# An antibody Fv against a DUF4031 domain-containing protein

The surface that the antibody covered on this DUF4031 domain-containing protein was made of short helices and neighbouring loops, with hydrophobic patches set among many basic side chains.

Target sequence: MIYVDVLMDHGWKMRGHRVKNCHMFCDGDLEELHLFAESIGMKRSWFQNKRVPHYDLREVRRNDAVLKGAKELTRKEAVAIWKKLYPKVK

Starting Fv: VH: QVQLVQSGAEVKKPGSSVKVSCKASGYIFTHYPLNWVRQAPGQGLEWMGEIFLLRDFTYYNEKFKAKATITADKSTSTAYMELSSLRSEDTAVYYCARDGYDGGGALEYWGQGTTVTVSS VL: DIQMTQSPSSLSASVGDRVTITCRASQDVDEYLNWYQQKPGKAPKLLIYYTDELQSGVPSRFSGSGSGTDFTFTISSLQPEDIATYFCQQNYGLLYTFGGGTKVEIK

Here is the predicted structure of the unmutated complex.
């Protein structure tokens, strides 16, 4: 399953205007996440290999992702899924 | 090597239909969107739609939604586009094209084109 | 729909000349702008993607620049084999649209 969370203002600006972004991530094979991201115009080099591996999407790409079957999550749902998939490493 | 090989030229009468094929090789067929683009004689390029089998997704340019039906057969790695109720203005070259690896939405690989001529 | 306005529609230049083609989008497309070359009877060939990224095997005399709504494609020194029609294309949304094309000829 491919997921997208809530658009939030992270302080980014594009040509002088504030932009919002969200995270797109998966609960399955990361290769499927990469292929999905490419299908909506993302480059693999934009992948954030962090504690929660993800892509940052602006609104237009988030809309494309939802249209192609990504599941929209509330902030609460996203946190619950992150904890399940990526528990703390000791 | 990625290759897209299309079916041959067609001459059709108004009101008939045509089904153009695009056989893919050199990559995992389900993993990349396959697009259809038309070019009327002496005209520019118009994107018609895509099929993306990884997500079981088909998306149409609204201009062509009533005209075109895009399908695919995974077992033969072949995409199809059927044009219905053909009119003279449907005379064009029809291309299939695949998204690039690094430039999703940039059309890196193209079929040779299929000329469809609609005349009475 | 995002309309792509390409200019000029045609041009003639001498071998060795710098050639510049412009493409204007009806709305902000960020850097989601690609350039294609098409020779008569052939499929288009991708030259540049994401505004300024050269496709593998494309000569360095081809370049692109811009962002938002205004984009430029440049051939730094025109060669005889560059006679073709050039198209811009946006992929900001899922509905891709192309510019009307620029036919480049040798004087």
């Amino acid at each position: 399953m491919i997921y997208v969370d809530v658009l939030m203002d992270h302080g980014w600006k594009m040509r002088g205007h504030r932009v919002k972004n969200c995270h797109m991530f998966c609960d399955g094979d990361l290769e499927e996440l990469h292929l999905f991201a490419e299908s909506i115009g993302m480059k693999r080099s934009w992948f954030q290999n962090k504690r929660v591996p993800h892509y940052d999407l602006r609104e237009v790409r988030r809309n494309d992702a939802v249209l192609k079957g990504a599941k929209e999550l509330t902030r609460k749902e996203a946190v619950a899924i992150w904890k399940k998939l990526y528990p703390k490493v000791k | 090597q990625v290759q897209l090989v299309q079916s041959g030229a067609e001459v059709k009468k108004p009101g008939s239909s045509v089904k153009v094929s695009c056989k893919a090789s050199g990559y995992i067929f389900t993993h990349y969107p396959l697009n259809w683009v038309r070019q009327a004689p002496g005209q520019g390029l118009e994107w018609m739609g895509e099929i993306f089998l990884l997500r079981d997704f088909t998306y149409y340019n609204e201009k062509f939604k009533a005209k075109a039906t895009i399908t695919a057969d995974k077992s033969t790695s072949t995409a199809y586009m059927e044009l219905s109720s053909l009119r003279s203005e449907d005379t064009a070259v029809y291309y299939c094209a695949r998204d690039g690896y690094d430039g999703g939405g940039a059309l890196e690989y193209w079929g040779q084109g299929t000329t469809v001529t609609v005349s009475s | 729909d995002i309309q792509m306005t390409q200019s000029p529609s045609s041009l003639s230049a001498s071998v060795g000349d710098r050639v510049t083609i412009t493409c204007r989008a009806s709305q902000d497309v960020d850097e989601y702008l690609n350039w294609y070359q098409q020779k008569p009877g052939k499929a288009p060939k991708l030259l540049i993607y994401y505004t300024d990224e050269l496709q593998s095997g494309v000569p360095s005399r081809f370049s692109g620049s811009g962002s938002g709504t205004d984009f430029t494609f440049t051939i730094s020194s025109l060669q005889p084999e560059d006679i073709a029609t050039y198209f811009c294309q946006q992929n900001y949304g899922l509905l891709y649209t192309f510019g009307g094309g620029t036919k480049v000829e040798i004087k």

All structures were computed, and every change in binding reflects how a model rated the predicted interface, with nothing measured. Numbering runs sequentially along each chain. Antibody residues are marked heavy or light, and all others belong to the target.

## The CDR3 loops

The first trial made heavy Y101R in CDR-H3, where the tyrosine had packed against Arg44 and hydrogen-bonded to it. Predicted binding improved greatly, and this became the working design. Heavy Arg101 lay near the like-charged Arg44, while light Tyr50 gained contact with Lys43. Nearby Glu38 may have offset the repulsion, but the contacts did not explain so large a gain.

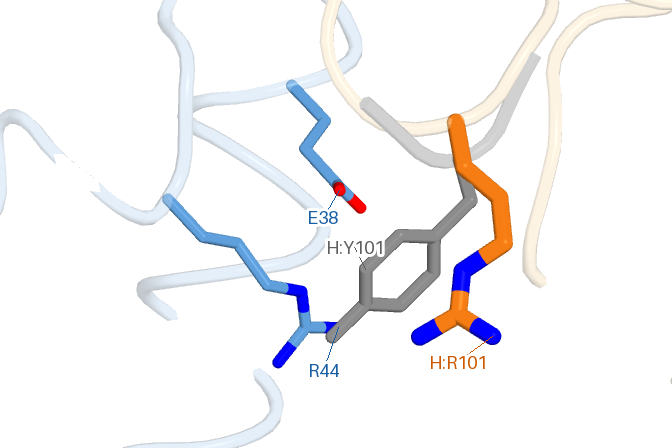
Heavy Y101R beside Glu38 and Arg44, with the old side chain gray, the new one orange and target residues blue. In every panel, a dashed line is a polar contact in that particular model; a bond that most other predictions lack is treated as absent in the text.

Light L94W enlarged a CDR-L3 leucine that rested on Asp64, Leu67 and Lys68. Predicted affinity fell sharply. The tryptophan kept those partners and hydrogen-bonded to Asp64, but heavy Asp102 now lay near Glu38. The rigid ring may have shifted the Fv unfavourably.

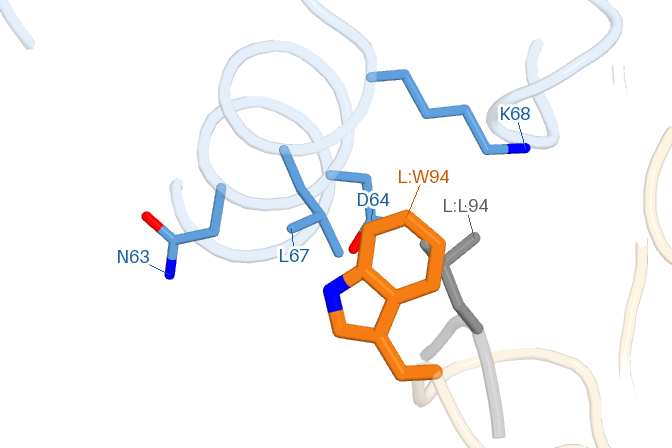
Light L94W with Asn63, Asp64, Leu67 and Lys68.

Light Y92N replaced a tyrosine that packed on Val60 and made a backbone hydrogen bond to Arg61. The variant was expected to be a stronger binder and was carried forward. Light Asn92 still touched Val60 but lost that bond, and light Leu94 stopped packing on Asp64. Light Tyr32 gained a hydrogen bond to the Gly41 backbone, so the smaller residue perhaps let neighbouring loops settle.

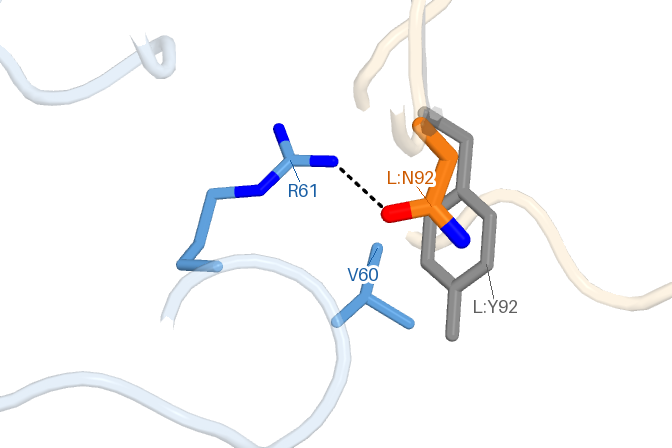
Light Y92N with Val60 and Arg61.

Light L94R followed, at a leucine now held to Asp64 by a backbone hydrogen bond. Predicted binding was essentially unchanged, and the working design stayed. The arginine touched Leu67 and formed a salt bridge with Asp64, a gain probably cancelled by its closeness to Lys68 and the loss of light Asn91's backbone bond to Arg61.

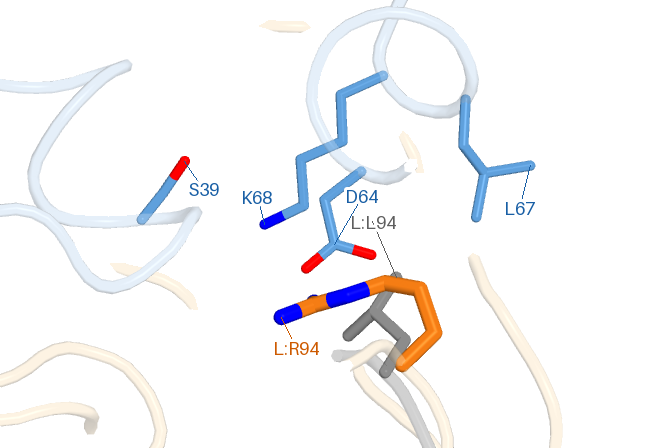
Light L94R with Ser39, Asp64, Leu67 and Lys68.

## The helices and the basic loop

The next trial combined heavy F52W, heavy F57Q and light D28W. The two CDR-H2 phenylalanines had covered Ser39 and the Leu67–Lys68 pair, respectively, and the aspartate had formed a salt bridge with Arg15. The variant underperformed in silico. Heavy Trp52 added Phe36 and Lys68, heavy Gln57 bonded to the Lys68 backbone but left Leu67, and light Trp28 moved to His17. Light Tyr32 also lost its hold on Gly41. Poorer cover of Leu67 may have mattered, though no single mutation could be blamed.

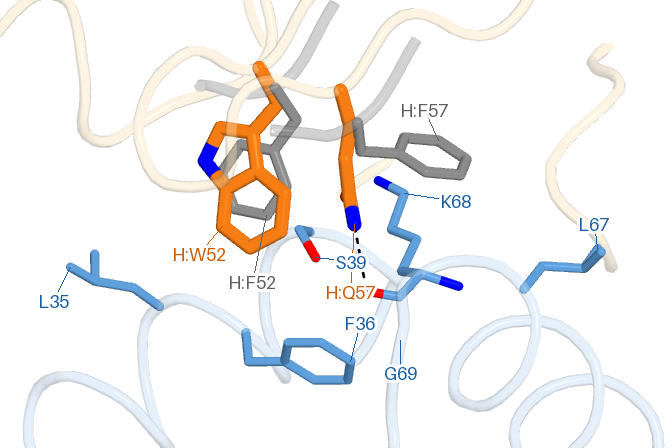
Heavy F52W and F57Q with Leu35, Phe36, Ser39, Leu67, Lys68 and Gly69.

Light L94A trimmed the leucine whose backbone bonded to Asp64. Predicted affinity held about level. Alanine kept that bond, heavy Leu54 picked up Glu32, and light Asn91 lost its bond to Arg61. The leucine side chain apparently contributed little here.

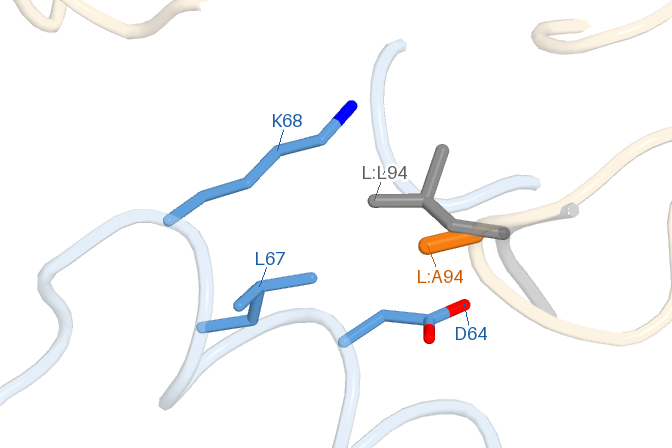
Light L94A with Asp64, Leu67 and Lys68.

Heavy R101H, light D30S and light Y50K were tried together. The arginine had only grazed Glu38, the aspartate had formed salt bridges with Arg15 and Arg58, and the tyrosine had lain against Lys43 and Trp46. The set was predicted to destabilize the complex severely, and no reliable pose emerged. Removing an acid and adding a lysine against a basic surface was a plausible cause.

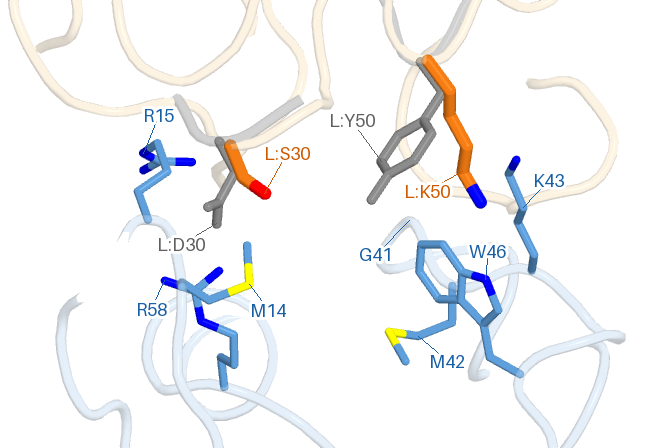
Light D30S and Y50K, overlaid on the earlier pose, with Met14, Arg15, Gly41, Met42, Lys43, Trp46 and Arg58.

Light D30E, E53R and N92D altered the partners of Arg15 and Arg58, of Lys43, and of Val60, respectively. Predicted binding was greatly reduced, and the Fv could not be placed with confidence. Turning the glutamate's salt bridge with Lys43 into a like-charge pairing seemed a likely liability, but that change was not isolated.

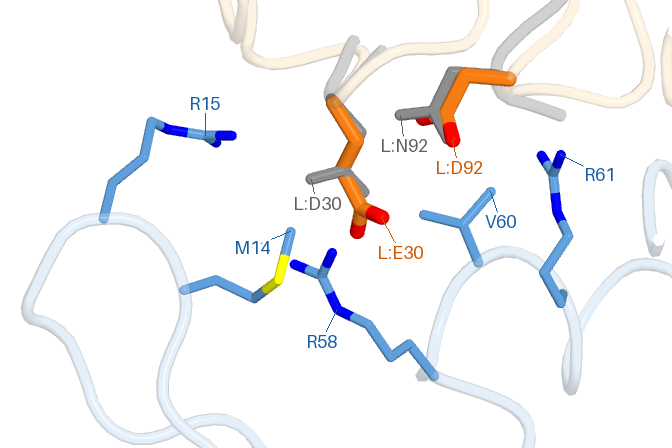
Light D30E and N92D, overlaid on the earlier pose, with Met14, Arg15, Arg58, Val60 and Arg61.

## Around CDR-H2 and CDR-H3

Heavy D102L replaced an aspartate that packed on Lys43. There was no appreciable change in predicted binding. Leucine packed there too, and heavy Tyr32 gained contact with Leu35, suggesting that this position did not need a charge.

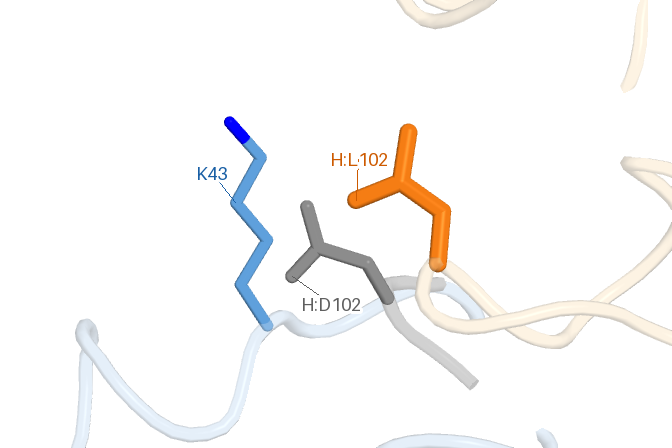
Heavy D102L with Lys43.

Heavy F52W was then combined with heavy R101N and light G93N. The phenylalanine had rested on Ser39, the arginine had brushed Glu38, and the glycine had skimmed Val60, Arg61 and Asp64. A much weaker binder was expected. The tryptophan spread over Leu35, Phe36, Ser39 and Lys68, both asparagines remained marginal, and heavy Arg55 lost its bond to the Lys68 backbone. Crowding in CDR-H2 or the loss of heavy Arg101 could each have contributed.

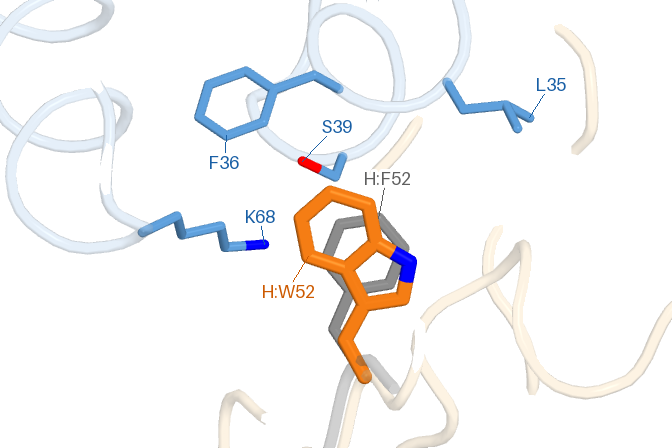
Heavy F52W with Leu35, Phe36, Ser39 and Lys68.

Heavy R55I, D99Q and G104A came next. The arginine had packed on Phe36 and hydrogen-bonded to the backbone of Lys68 and Gly69. The aspartate had scarcely reached Ser39, and the glycine had only skirted Glu38 and Gly41. This variant outperformed the working design in silico and replaced it. Heavy Ile55 packed on Phe36 and Lys68, heavy Gln99 bonded to the Glu38 backbone, and heavy Ala104 met Lys43, which light Tyr50 released. Heavy Asp102 also gained a backbone bond to Glu38. Hydrophobic packing and a more closely fitted CDR-H3 probably helped, though the credit could not be divided.

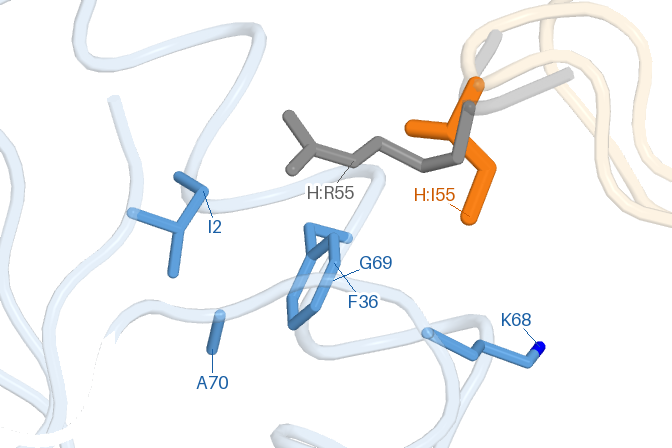
Heavy R55I with Ile2, Phe36, Lys68, Gly69 and Ala70.

## The light chain's edge and the central helix

Light D28W, now alone, replaced the CDR-L1 aspartate paired with Arg15. Predicted affinity barely moved, and the mutation was not kept. The tryptophan lay against His17, and heavy Asp102 lost its bond to Glu38. The salt bridge seemed replaceable, which cast suspicion on the heavy mutations that had accompanied this one earlier, albeit in a different background.

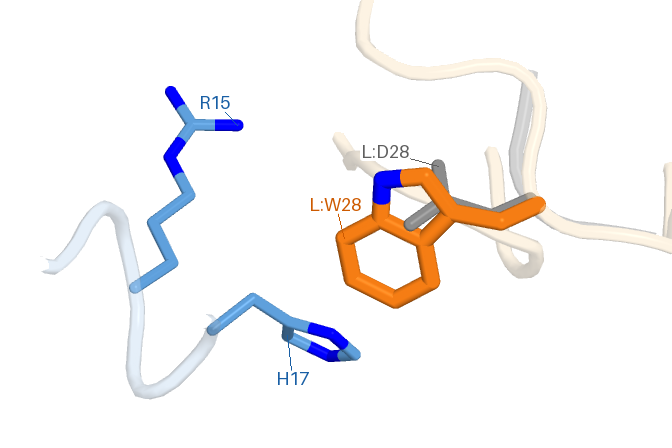
Light D28W with Arg15 and His17.

Heavy P33Y, heavy G105H and light D30T changed a proline resting on Ser39, a glycine just reaching Gly41, and the aspartate bridging Arg15 and Arg58. Predicted binding dropped steeply, leaving no trustworthy pose. Two large rings at the centre of the interface may simply not have fitted.

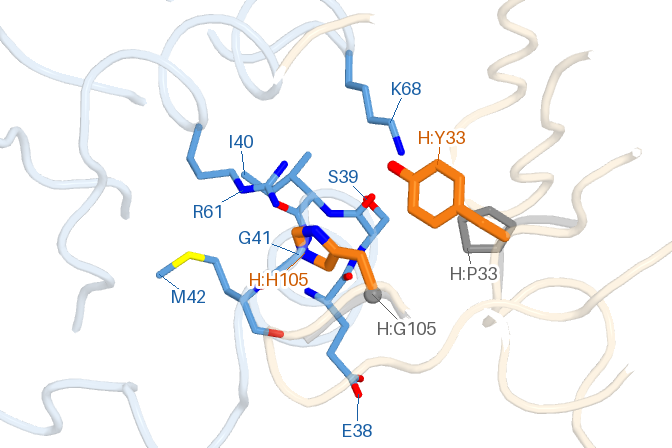
Heavy P33Y and G105H, overlaid on the earlier pose, with Glu38, Ser39, Ile40, Gly41, Met42, Arg61 and Lys68.

Light D30W replaced that same partner of Arg15 and Arg58, with no other mutation. The variant performed about as well as the working design in silico. Tryptophan packed on Met14, Val19 and Arg58, presumably compensating for the salt bridges. Loss of this acid was therefore not a sufficient explanation for the earlier setbacks.

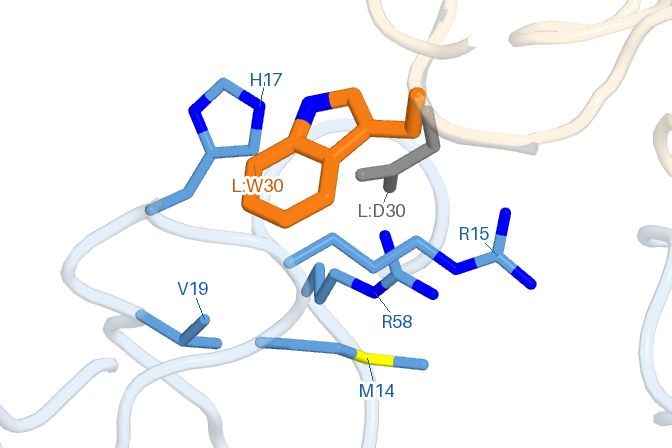
Light D30W with Met14, Arg15, His17, Val19 and Arg58.

## CDR-H3 and the light chain contacts

Heavy Q99D, heavy R101Y and light N92Y restored three starting residues. The glutamine had bonded to the Glu38 backbone, the arginine had sat near Arg44, and the asparagine had touched Val60. Predicted affinity fell a long way, and no dependable pose was found. This agreed with the earlier single mutations at heavy 101 and light 92, but did not isolate heavy 99.

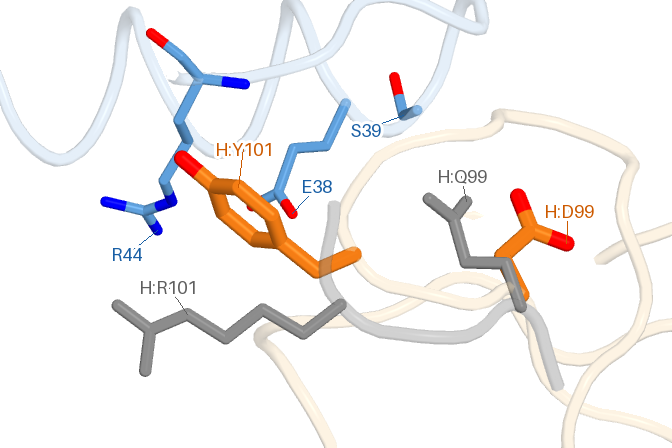
Heavy R101Y and Q99D, overlaid on the earlier pose, with Glu38, Ser39 and Arg44.

Light Y50K, E53Q and L94P replaced the tyrosine on Trp46, the glutamate paired with Lys43, and the leucine against Asp64, Leu67 and Lys68. The combination was predicted to destabilize the complex markedly. Light Lys50 still touched Trp46, but light Gln53 had no stable partner, and light Pro94 kept only Leu67. Light Tyr32 left Trp46, and light Glu31 lost its salt bridge with Arg15. Weaker charge pairing and proline's inability to donate a backbone hydrogen bond were both plausible causes.

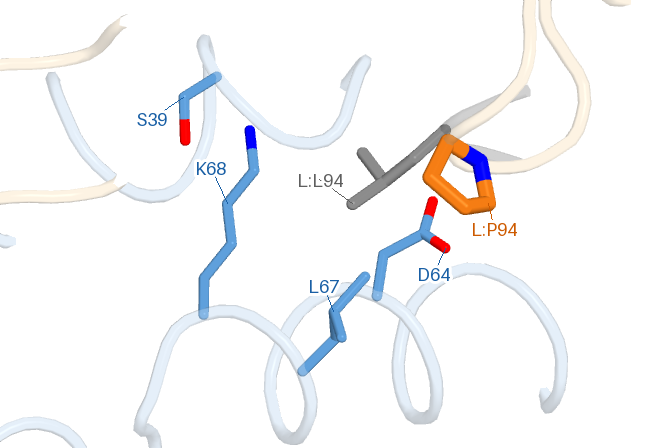
Light L94P with Ser39, Asp64, Leu67 and Lys68.

## What the target wants

The best design carried heavy R55I, D99Q, Y101R and G104A with light Y92N. It had a confidently modelled interface and far better predicted binding than the start.

Final Fv: VH: QVQLVQSGAEVKKPGSSVKVSCKASGYIFTHYPLNWVRQAPGQGLEWMGEIFLLIDFTYYNEKFKAKATITADKSTSTAYMELSSLRSEDTAVYYCARQGRDGAGALEYWGQGTTVTVSS VL: DIQMTQSPSSLSASVGDRVTITCRASQDVDEYLNWYQQKPGKAPKLLIYYTDELQSGVPSRFSGSGSGTDFTFTISSLQPEDIATYFCQQNNGLLYTFGGGTKVEIK

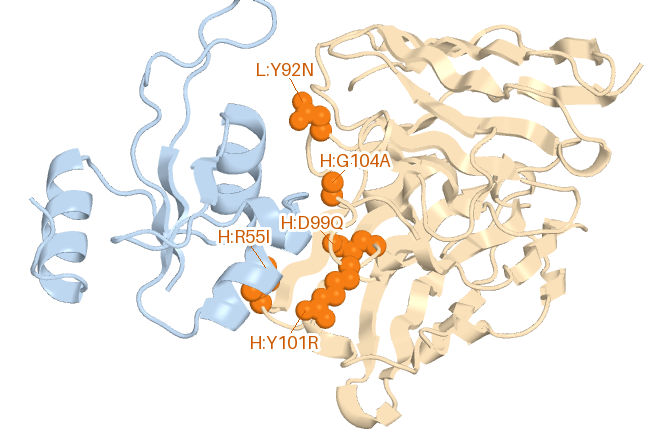
The final complex, with the target pale blue, the Fv pale orange and the mutated side chains as orange spheres.

The predictions favoured hydrophobic cover for Leu35, Phe36, Ser39, Leu67 and Lys68, supplied chiefly by heavy Phe52, Leu54, Ile55, Phe57 and Tyr59. The clearest single gains came from arginine at heavy 101 and the smaller asparagine at light 92. Heavy Gln99 and Ala104 helped as part of a set with heavy Ile55. The best design also kept light Tyr32 and Tyr50 on Trp46, light Glu53 opposite Lys43, and heavy Glu50 opposite Lys68.

Light 28 and 30 each accepted an acid or tryptophan, heavy 102 accepted leucine, and light 94 accepted alanine or arginine. The predictions argued against tryptophan at light 94. Less certainly, because these came only in combinations, they disfavoured larger rings at heavy 33, 52 and 105, basic residues at light 50 and 53, and proline at light 94.